# Designing a minibinder against DNA polymerase subunit beta

A surface that mixes exposed hydrophobic side chains with charged groups and open loop backbone poses a double problem. A binder must cover the greasy parts while supplying partners for the polar groups it takes away from water. Our example is a site on DNA polymerase subunit beta from the TACK group, possibly a single domain of that protein, and the binder is an 80-residue miniprotein. Every structure and every effect on binding described here comes from computation, with no experiment behind it.

Target sequence: MQRNIPEKIIKTIERLISELSKKYKIKEVYLFGSYAKGVWIKTSDIDLVVVSDDFEGIDFMTRLDIINRIIWEKRIRPFIEVIPLTPKELEEKKKYSAVIMDAKKYWIRIL

Starting binder: MITLEEFKDALDEDPMEVFPFISTDSVKNPKEYIDLLKEAKSILESSDLDEDESKDDGPTKKSLRNNINLRLSYAEKKLQ

Predicted complex (target, then binder):
């Protein structure tokens, strides 16, 4: 049996990427967590790594504020938990972050 | 000043509404921001929000904890 990500989830992800693309050149997007593992329930959060060179020079907490505000203002649901990284930061986290080291084994590239 | 009662009310009604209260814009003082985040985390942990199931497709307790912990980590680094 092929595991499929629900169409609603894909459309929600695409909507967030569309909104972020108004400000940033999004280079890569990876889906991880329960949806990528196929162990999701209807109310599960969506977990993404979003990669852009345009995050360079923007403090990490500021990146979270911007993304969380977009999700809130645009009523993007289900909630998407985003880890917003530069390409350099992603390569570093692949070596030293337990979350990313685990996630990279199974994550699904969306963009 | 954003009150912690407003944060608690957001958690009870629509957890998506918490984000304005924990934004870096909520307070000017870094120490005050860290104190706000620690108190928000305490309220989160004592709340009825489910660890892994969302309310109305908003964030789960786990997702909000992760968000607050990331903010605390970076805010504490700035004090050094």
């Amino acid at each position: 049996m092929q595991r499929n990500i629900p169409e609603k989830i894909i459309k929600t992800i695409e909507r967030l990427i569309s909104e972020l693309s108004k400000k940033y050149k999004i280079k890569e997007v990876y889906l991880f967590g329960s949806y990528a593992k196929g162990v999701w329930i209807k109310t599960s959060d969506i977990d993404l790594v979003v990669v852009s060179d345009d995050f360079e020079g923007i403090d990490f907490m500021t990146r979270l504020d911007i993304i969380n505000r977009i999700i809130w203002e645009k009523r993007i649901r289900p909630f998407i938990e985003v880890i917003p990284l530069t390409p350099k930061e992603l390569e570093e986290k692949k070596k030293y972050s337990a979350v990313i080291m685990d996630a990279k084994k199974y994550w699904i590239r969306i963009l | 000043m954003i009150t912690l009662e407003e944060f608690k009310d957001a958690l009870d009604e629509d957890p998506m509404e918490v984000f304005p209260f924990i934004s870096t814009d909520s307070v000017k003082n870094p120490k005050e921001y860290i104190d706000l985040l620690k108190e928000a985390k305490s309220i989160l942990e004592s709340s009825d929000l489910d660890e892994d199931e969302s309310k109305d497709d908003g964030p789960t307790k786990k997702s909000l904890r992760n968000n607050i912990n990331l903010r605390l980590s970076y805010a504490e680094k700035k004090l050094q």

In the starting model, the binder's helix 2 lies against target Trp72 and Phe79, and its helix 4 crosses target Met61, Leu64 and Asn68. A long binder loop runs past target Asp45 and Arg77. Residues belong to the binder unless assigned to the target. Each mutant is built on, and compared with, the best design so far.

## The long loop and helix 4

The predicted affinity conferred by S23N+G58D+T60R+L70F falls far below that of the starting design. No reliable bound structure emerges, so we can only reason from the old contacts. Thr60 hydrogen-bonds to target Asp45, Gly58 sits beside that same acid, and Leu70 rests on target Phe60 and Leu64. Charge repulsion or crowding is plausible, but the four mutations cannot be separated.

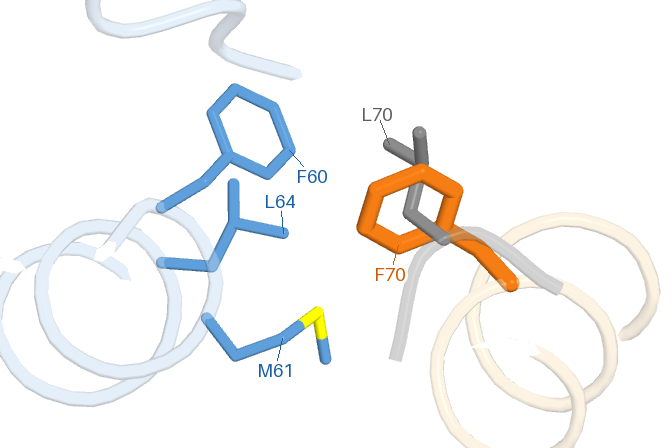
L70F beside target Phe60, Met61 and Leu64, with the old side chain gray, the new one orange and target residues blue. Dashes in these pictures mark polar contacts in a single prediction; the text goes by what most predictions agree on, which may be fewer bonds.

The S54G+D56N+N67Q mutant probably binds more strongly, according to the model, and becomes the best design so far. Ser54 only grazes target Thr43, whereas Gly54 forms a backbone-to-backbone hydrogen bond with it, perhaps because glycine allows conformations that other residues resist. Asn56 and Gln67 preserve their predecessors' bonds to target Arg77 and Asn68, respectively. Elsewhere, Asn66 gains a bond to target Glu81. All three mutations carry forward.

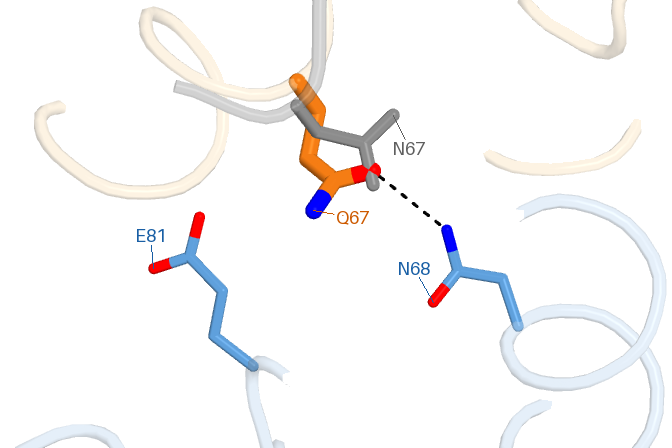
N67Q with target Asn68 and Glu81.

The thing to know about D52N+G54L is that it is predicted to weaken the interaction. Leu54 keeps the backbone bond and adds packing against target Thr43, Ser44 and Asp45, while Asn52 makes no lasting contact. However, Thr60 loses its hydrogen bonds to target Asp45, and Asn66 its bond to target Glu81. The added packing may come at the cost of polar pairing nearby.

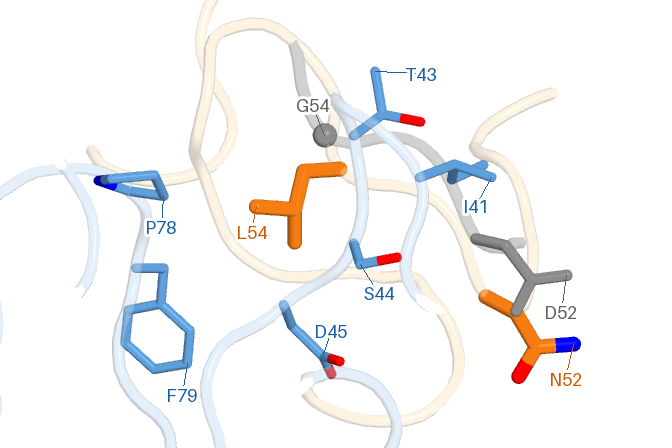
G54L and D52N near target Ile41, Thr43, Ser44 and Asp45.

The computed affinity conferred by G58W+R71L trails far behind that of the best design so far, and the model cannot place the binder with confidence. Tryptophan may not fit where Gly58 skirts target Asp45, Arg77 and Phe79. Leucine, meanwhile, cannot replace the salt bridge from Arg71 to target Asp65.

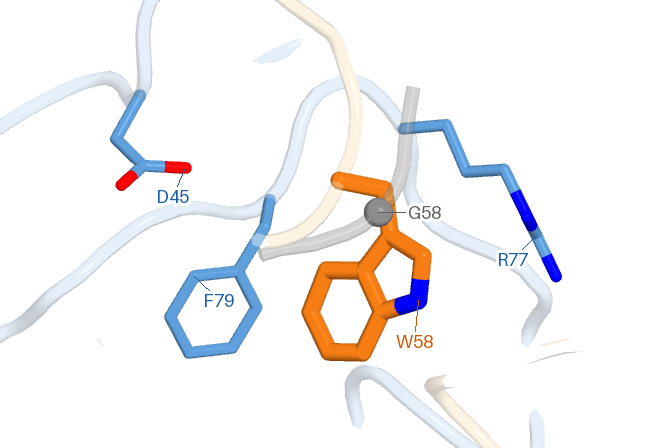
G58W near target Asp45, Arg77 and Phe79, with the mutant laid onto the earlier design's pose.

The D14S+T24L+D57Q+R71A mutant is expected to bind far less strongly, again without a dependable structure. It removes the charges that pair Asp14 with target Arg77, Asp57 with target Lys8, and Arg71 with target Asp65. The Thr24 hydroxyl, another partner for target Asp65, also goes. So much lost polar complementarity is a likely cause.

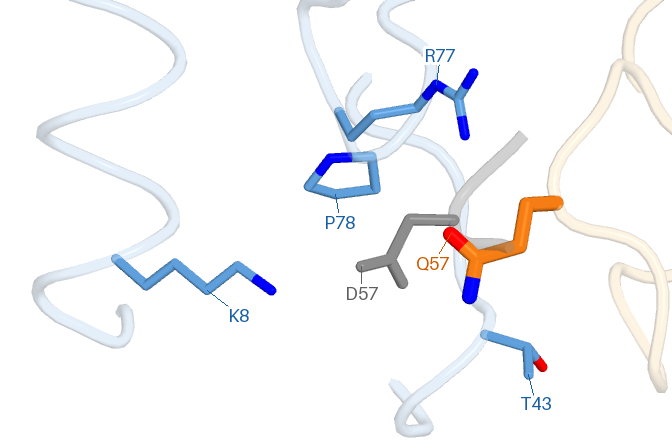
D57Q with target Lys8, Thr43, Arg77 and Pro78.

## Helix 2 and the target's acidic groups

The thing to know about M16Y+S23Q+N56S+D57N is that it greatly weakens the modelled interaction. Tyr16 keeps methionine's packing and adds a hydrogen bond to the backbone of target Ile76. Gln23 reaches the backbone of target Asp65, and Ser56 still bonds to target Arg77. But neutral Asn57 gives up the salt bridge to target Lys8, and Gly54 loses its bond to target Thr43. These losses may outweigh the new bonds.

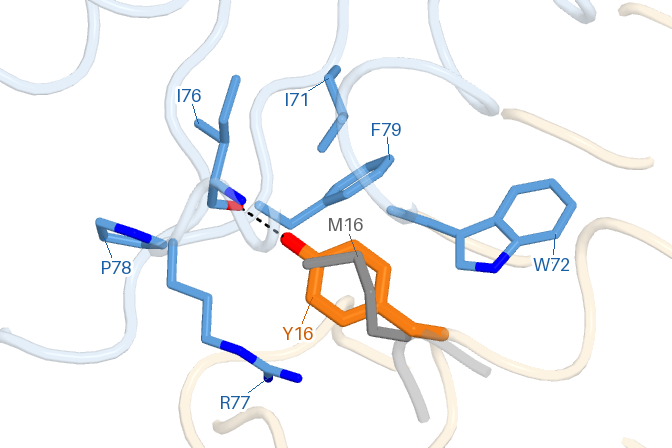
M16Y among target Ile71, Trp72, Ile76, Arg77 and Phe79.

The predicted affinity conferred by E17I+S63K is lower than that of the best design so far. Ile17 still touches target Trp72, but lacks glutamate's hydrogen bond to it and the salt bridge to target Arg75. Lys63 trades serine's hydrogen bonds to target Asp45 and Glu81 for salt bridges to target Asp47 and Glu81. The charges match, yet Gly54 and Thr60 lose backbone bonds, suggesting a displaced loop.

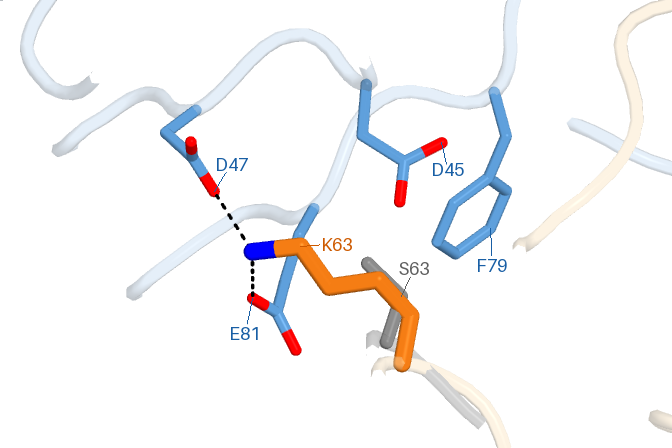
S63K with target Asp45, Asp47, Phe79 and Glu81.

The M16W+G58K+L70W mutant probably binds much less strongly in the model, which finds no convincing arrangement for it. Every replacement is larger: at Met16 against target Ile71 and Trp72, at Gly58 in the loop, and at Leu70 against target Met61. Crowding is a reasonable guess, though we cannot locate it.

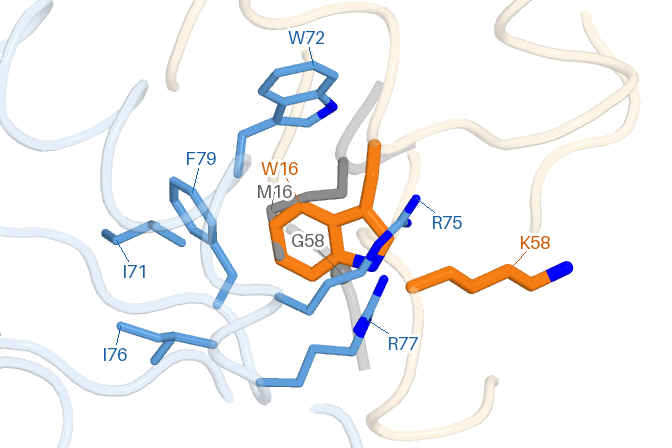
M16W and G58K near target Ile71, Trp72, Arg77 and Phe79.

The thing to know about S23T+Y74H is that it is expected to weaken binding. Thr23 packs against target Asp65, which serine only brushes. His74 keeps tyrosine's contact with target Met61 and adds a hydrogen bond to target Asp59. Thr60 loses its backbone bond to target Asp45, but the local contacts do not explain the decline.

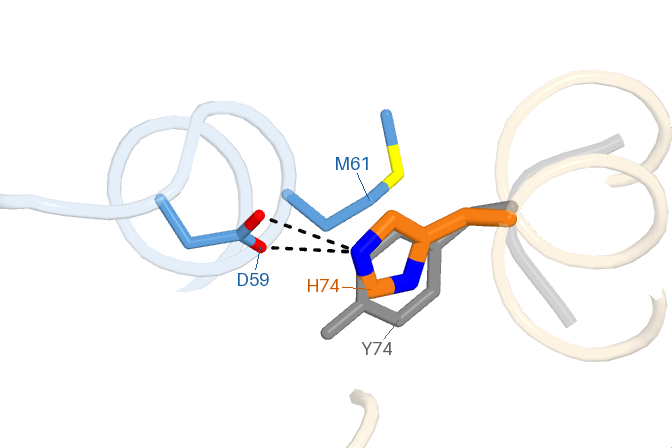
Y74H with target Asp59 and Met61.

The modelled affinity conferred by D14A+E53S+S63G trails that of the best design so far. Ala14 cannot form the salt bridge to target Arg77, and Gly63 gives up the hydrogen bonds to target Asp45 and Glu81. Ser53 exchanges packing on target Ile41 for a bond to target Thr43. Helix 4 gains hydrophobic contacts, but Asn56, Asn66 and Gln67 lose hydrogen bonds, so the damage may be spread widely.

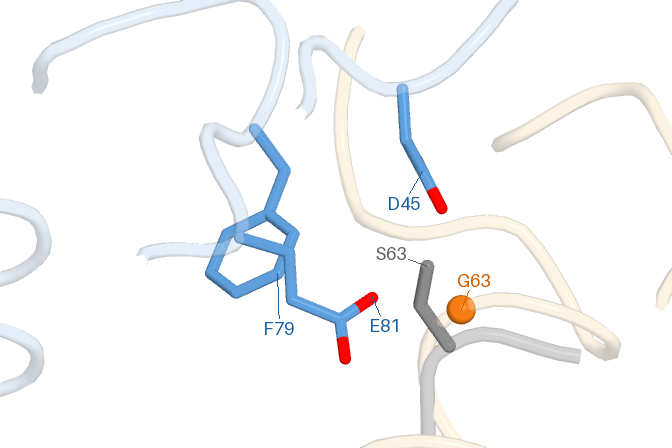
S63G beside target Asp45, Phe79 and Glu81.

The D52I+T60Y mutant is predicted to bind far less strongly and yields no trustworthy complex. Asp52 hardly meets the target, while Thr60 holds target Asp45 through both side chain and backbone. Suspicion therefore falls on tyrosine, whose hydroxyl sits much farther from the main chain.

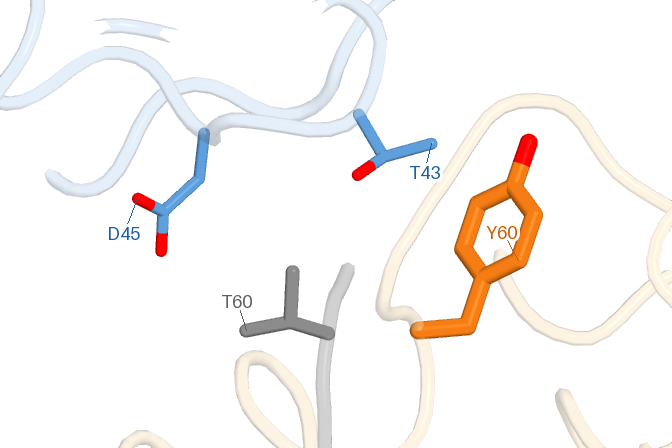
T60Y with target Thr43 and Asp45.

The thing to know about G54A+G58F+S63K is that it sharply weakens the computed interaction. Phe58 gains packing on target Arg77, and Lys63 forms a salt bridge with target Asp45. However, Ala54 lacks glycine's bond to target Thr43, and Asn56 and Thr60 lose their backbone bonds too. Larger side chains seem to disturb the loop's fit.

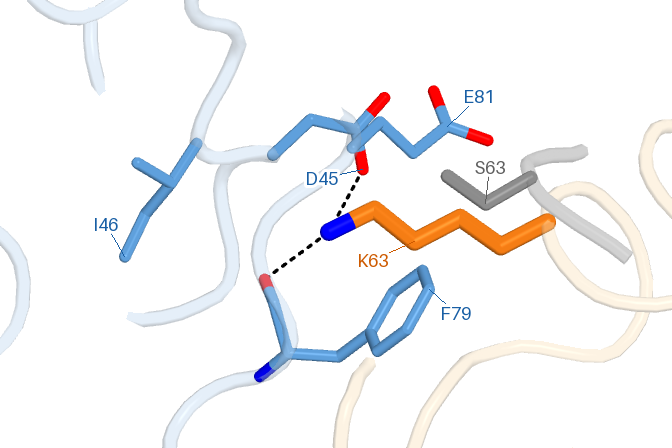
S63K among target Asp45, Ile46, Phe79 and Glu81.

## Helix 4 and its neighbouring contacts

The predicted affinity conferred by R71Y+Y74H exceeds that of the best design so far, and both mutations are kept. Tyr71 gives up arginine's salt bridge, but packs on target Met61 and Asp65 and hydrogen-bonds to target Asp65 and Asn68. A ring tipped with a hydroxyl suits this mixed surface. His74 again bonds to target Asp59, and Ser23 gains bonds to target Asp65 and Arg69. Since Y74H also appears in a losing mutant, Tyr71 is the likelier contributor, although it is never tested alone.

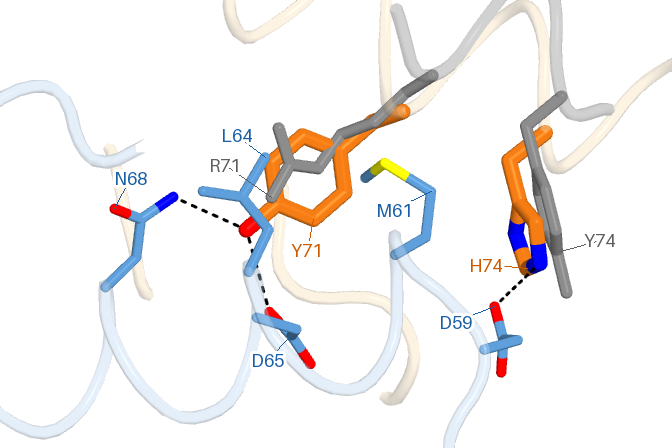
R71Y and Y74H with target Asp59, Met61, Leu64, Asp65 and Asn68.

The P20I+P59L+N66D+Q67Y mutant is expected to bind much less strongly, and it docks differently. Position 20 moves from target Trp72 to target Ile83, Lys93 and Val99, and position 59 from target Phe79 to target Phe60 and Met61. Tyr67 keeps the bond to target Asn68, while Asp66 has no stable partner. Prolines restrict the backbone, so replacing both may loosen the shape that fits this site.

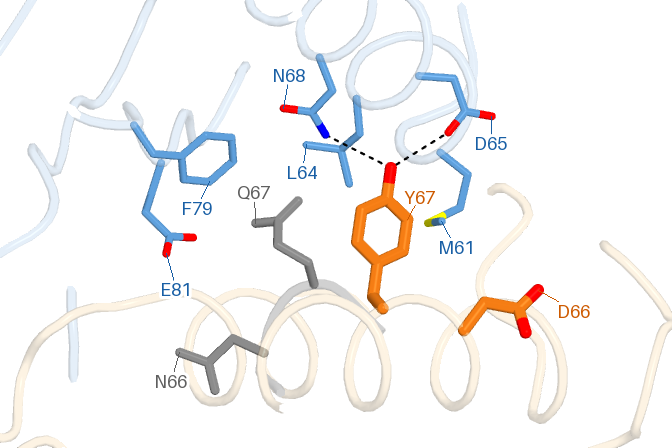
Q67Y and N66D near target Met61, Leu64, Asn68, Phe79 and Glu81.

The thing to know about P20H+L70N is that it severely weakens the predicted interaction. His20 still lies against target Trp72. Asn70 retains contact with target Met61 and Leu64 but loses target Phe60, and Ser23 loses its hydrogen bonds. An amide is poor cover for a hydrophobic patch, though the missing proline may also matter.

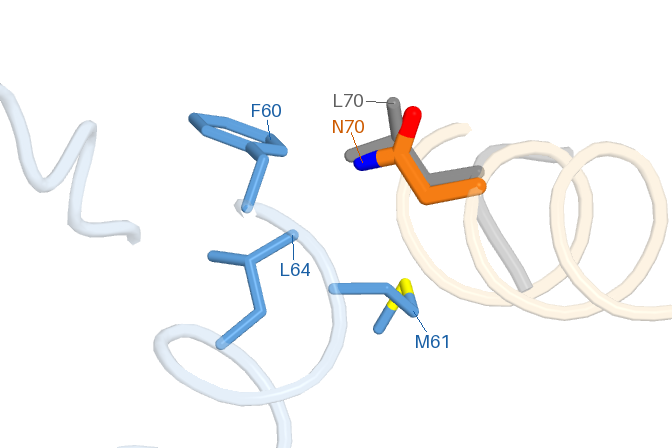
L70N against target Phe60, Met61 and Leu64.

The computed affinity conferred by G54S+P59L falls short of that of the best design so far. Restoring Ser54 breaks the backbone bonding to target Thr43. Leu59 touches target Phe79 as proline does, but nearby Asp57 loses its backbone bond to that residue and its packing on target Arg77 and Pro78. Loop shape again appears to matter.

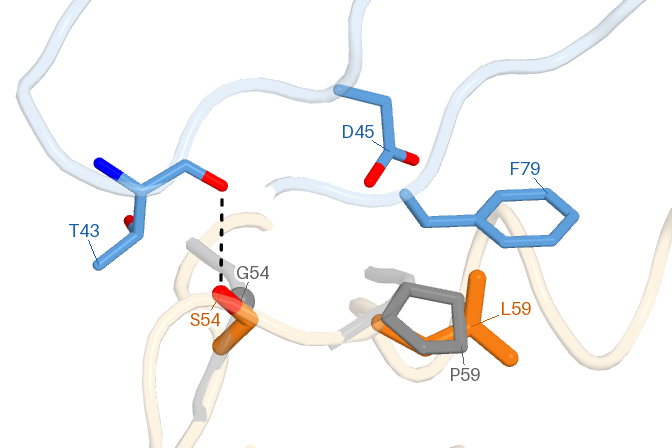
P59L and G54S with target Thr43, Asp45 and Phe79.

## Helix 2 at the target's aromatic patch

The D14E+F19L mutant probably binds about as strongly, by prediction, and is not adopted. Glu14 preserves the salt bridge to target Arg77, and Leu19 covers target Asn68 and Phe79 as phenylalanine does. Ser23 and Asp25 lose their links to target Arg69 with no evident net cost.

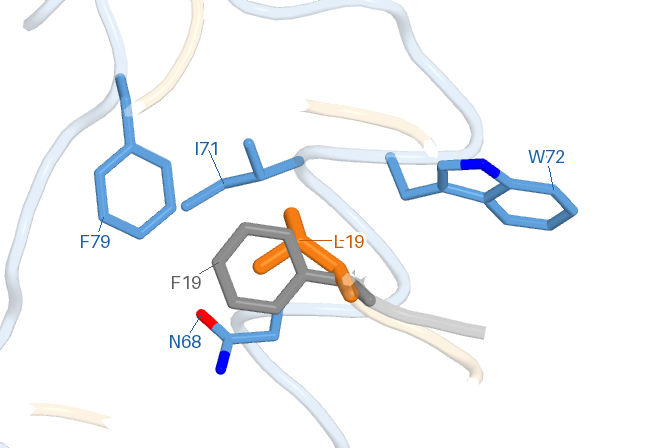
F19L among target Asn68, Ile71, Trp72 and Phe79.

The thing to know about E17K+F19W+D25S+T60I is that it is predicted to weaken binding greatly, leaving the binder's placement uncertain. Lys17 reverses the charge facing target Arg75, Ser25 removes the charge facing target Arg69, and Trp19 adds bulk. Ile60 lacks the hydroxyl that serves target Asp45. Any of these could contribute.

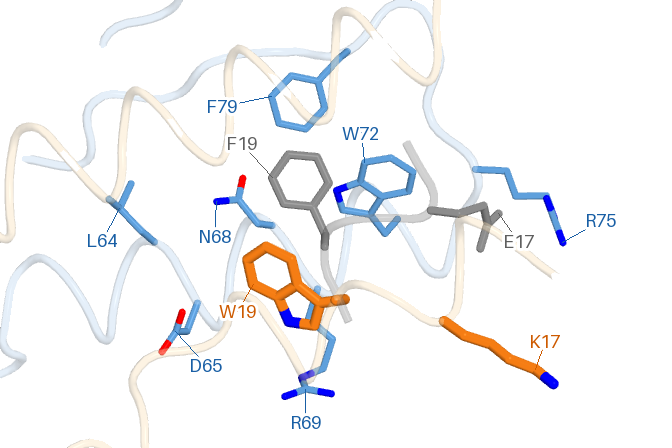
F19W and E17K near target Asn68, Arg69, Trp72, Arg75 and Phe79.

The modelled affinity conferred by M16Q+E17D+F19L+S63G surpasses that of the best design so far, so all four mutations are retained. Gln16 gives up packing on target Ile71 and Phe79 but hydrogen-bonds to the backbone of target Ile76. Asp17 keeps the bond to target Trp72 without the salt bridge to target Arg75. Leu19 now touches target Trp72 as well as Asn68 and Phe79, while Gly63 sheds serine's hydrogen bonds. Smaller side chains may let the helices seat better, but the contacts alone do not explain the gain.

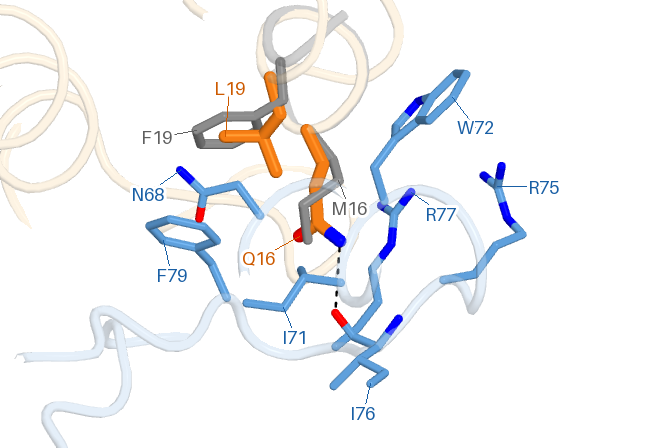
M16Q and F19L with target Asn68, Trp72, Ile76, Arg77 and Phe79.

## What the site asks of a binder

This last mutant is the best overall. It has a confidently modelled interface and is predicted to bind far more strongly than the starting design.

Final binder: MITLEEFKDALDEDPQDVLPFISTDSVKNPKEYIDLLKEAKSILESSDLDEDEGKNDGPTKKGLRNQINLYLSHAEKKLQ

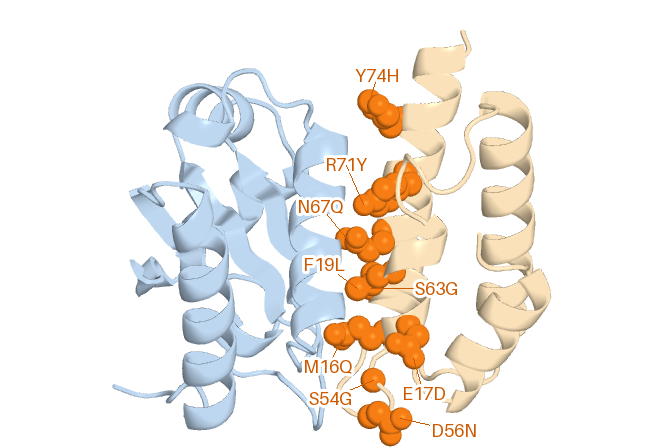
The final complex, with the target pale blue, the binder pale orange and side chains that differ from the start shown as orange spheres.

Because mutations always come in groups, preferences at single positions are inferences. In the long loop, the predictions favor glycine at 54 and 58, proline at 59, aspartate at 57 facing target Lys8, and threonine at 60 facing target Asp45. This combination accompanies backbone pairing with target Thr43, Arg77 and Phe79.

Around helix 2, they favor an acid at 14 for target Arg77, an acid at 17 to accept a hydrogen bond from target Trp72, and glutamine at 16 for the backbone of target Ile76. Leucine or phenylalanine at 19 and proline at 20 cover the aromatic patch, while Thr24 pairs with target Asp65. On helix 4, they favor glutamine at 67 for target Asn68, leucine at 70, and tyrosine at 71 with histidine at 74 over target Met61.

The predictions argue against bulk at 54, 58 or 60, lysine in place of a small residue at 63, loss of either proline, and neutralizing the acids at 14, 17 and 57. Above all, they disfavor adding side-chain contacts at the expense of the loop's backbone hydrogen bonds.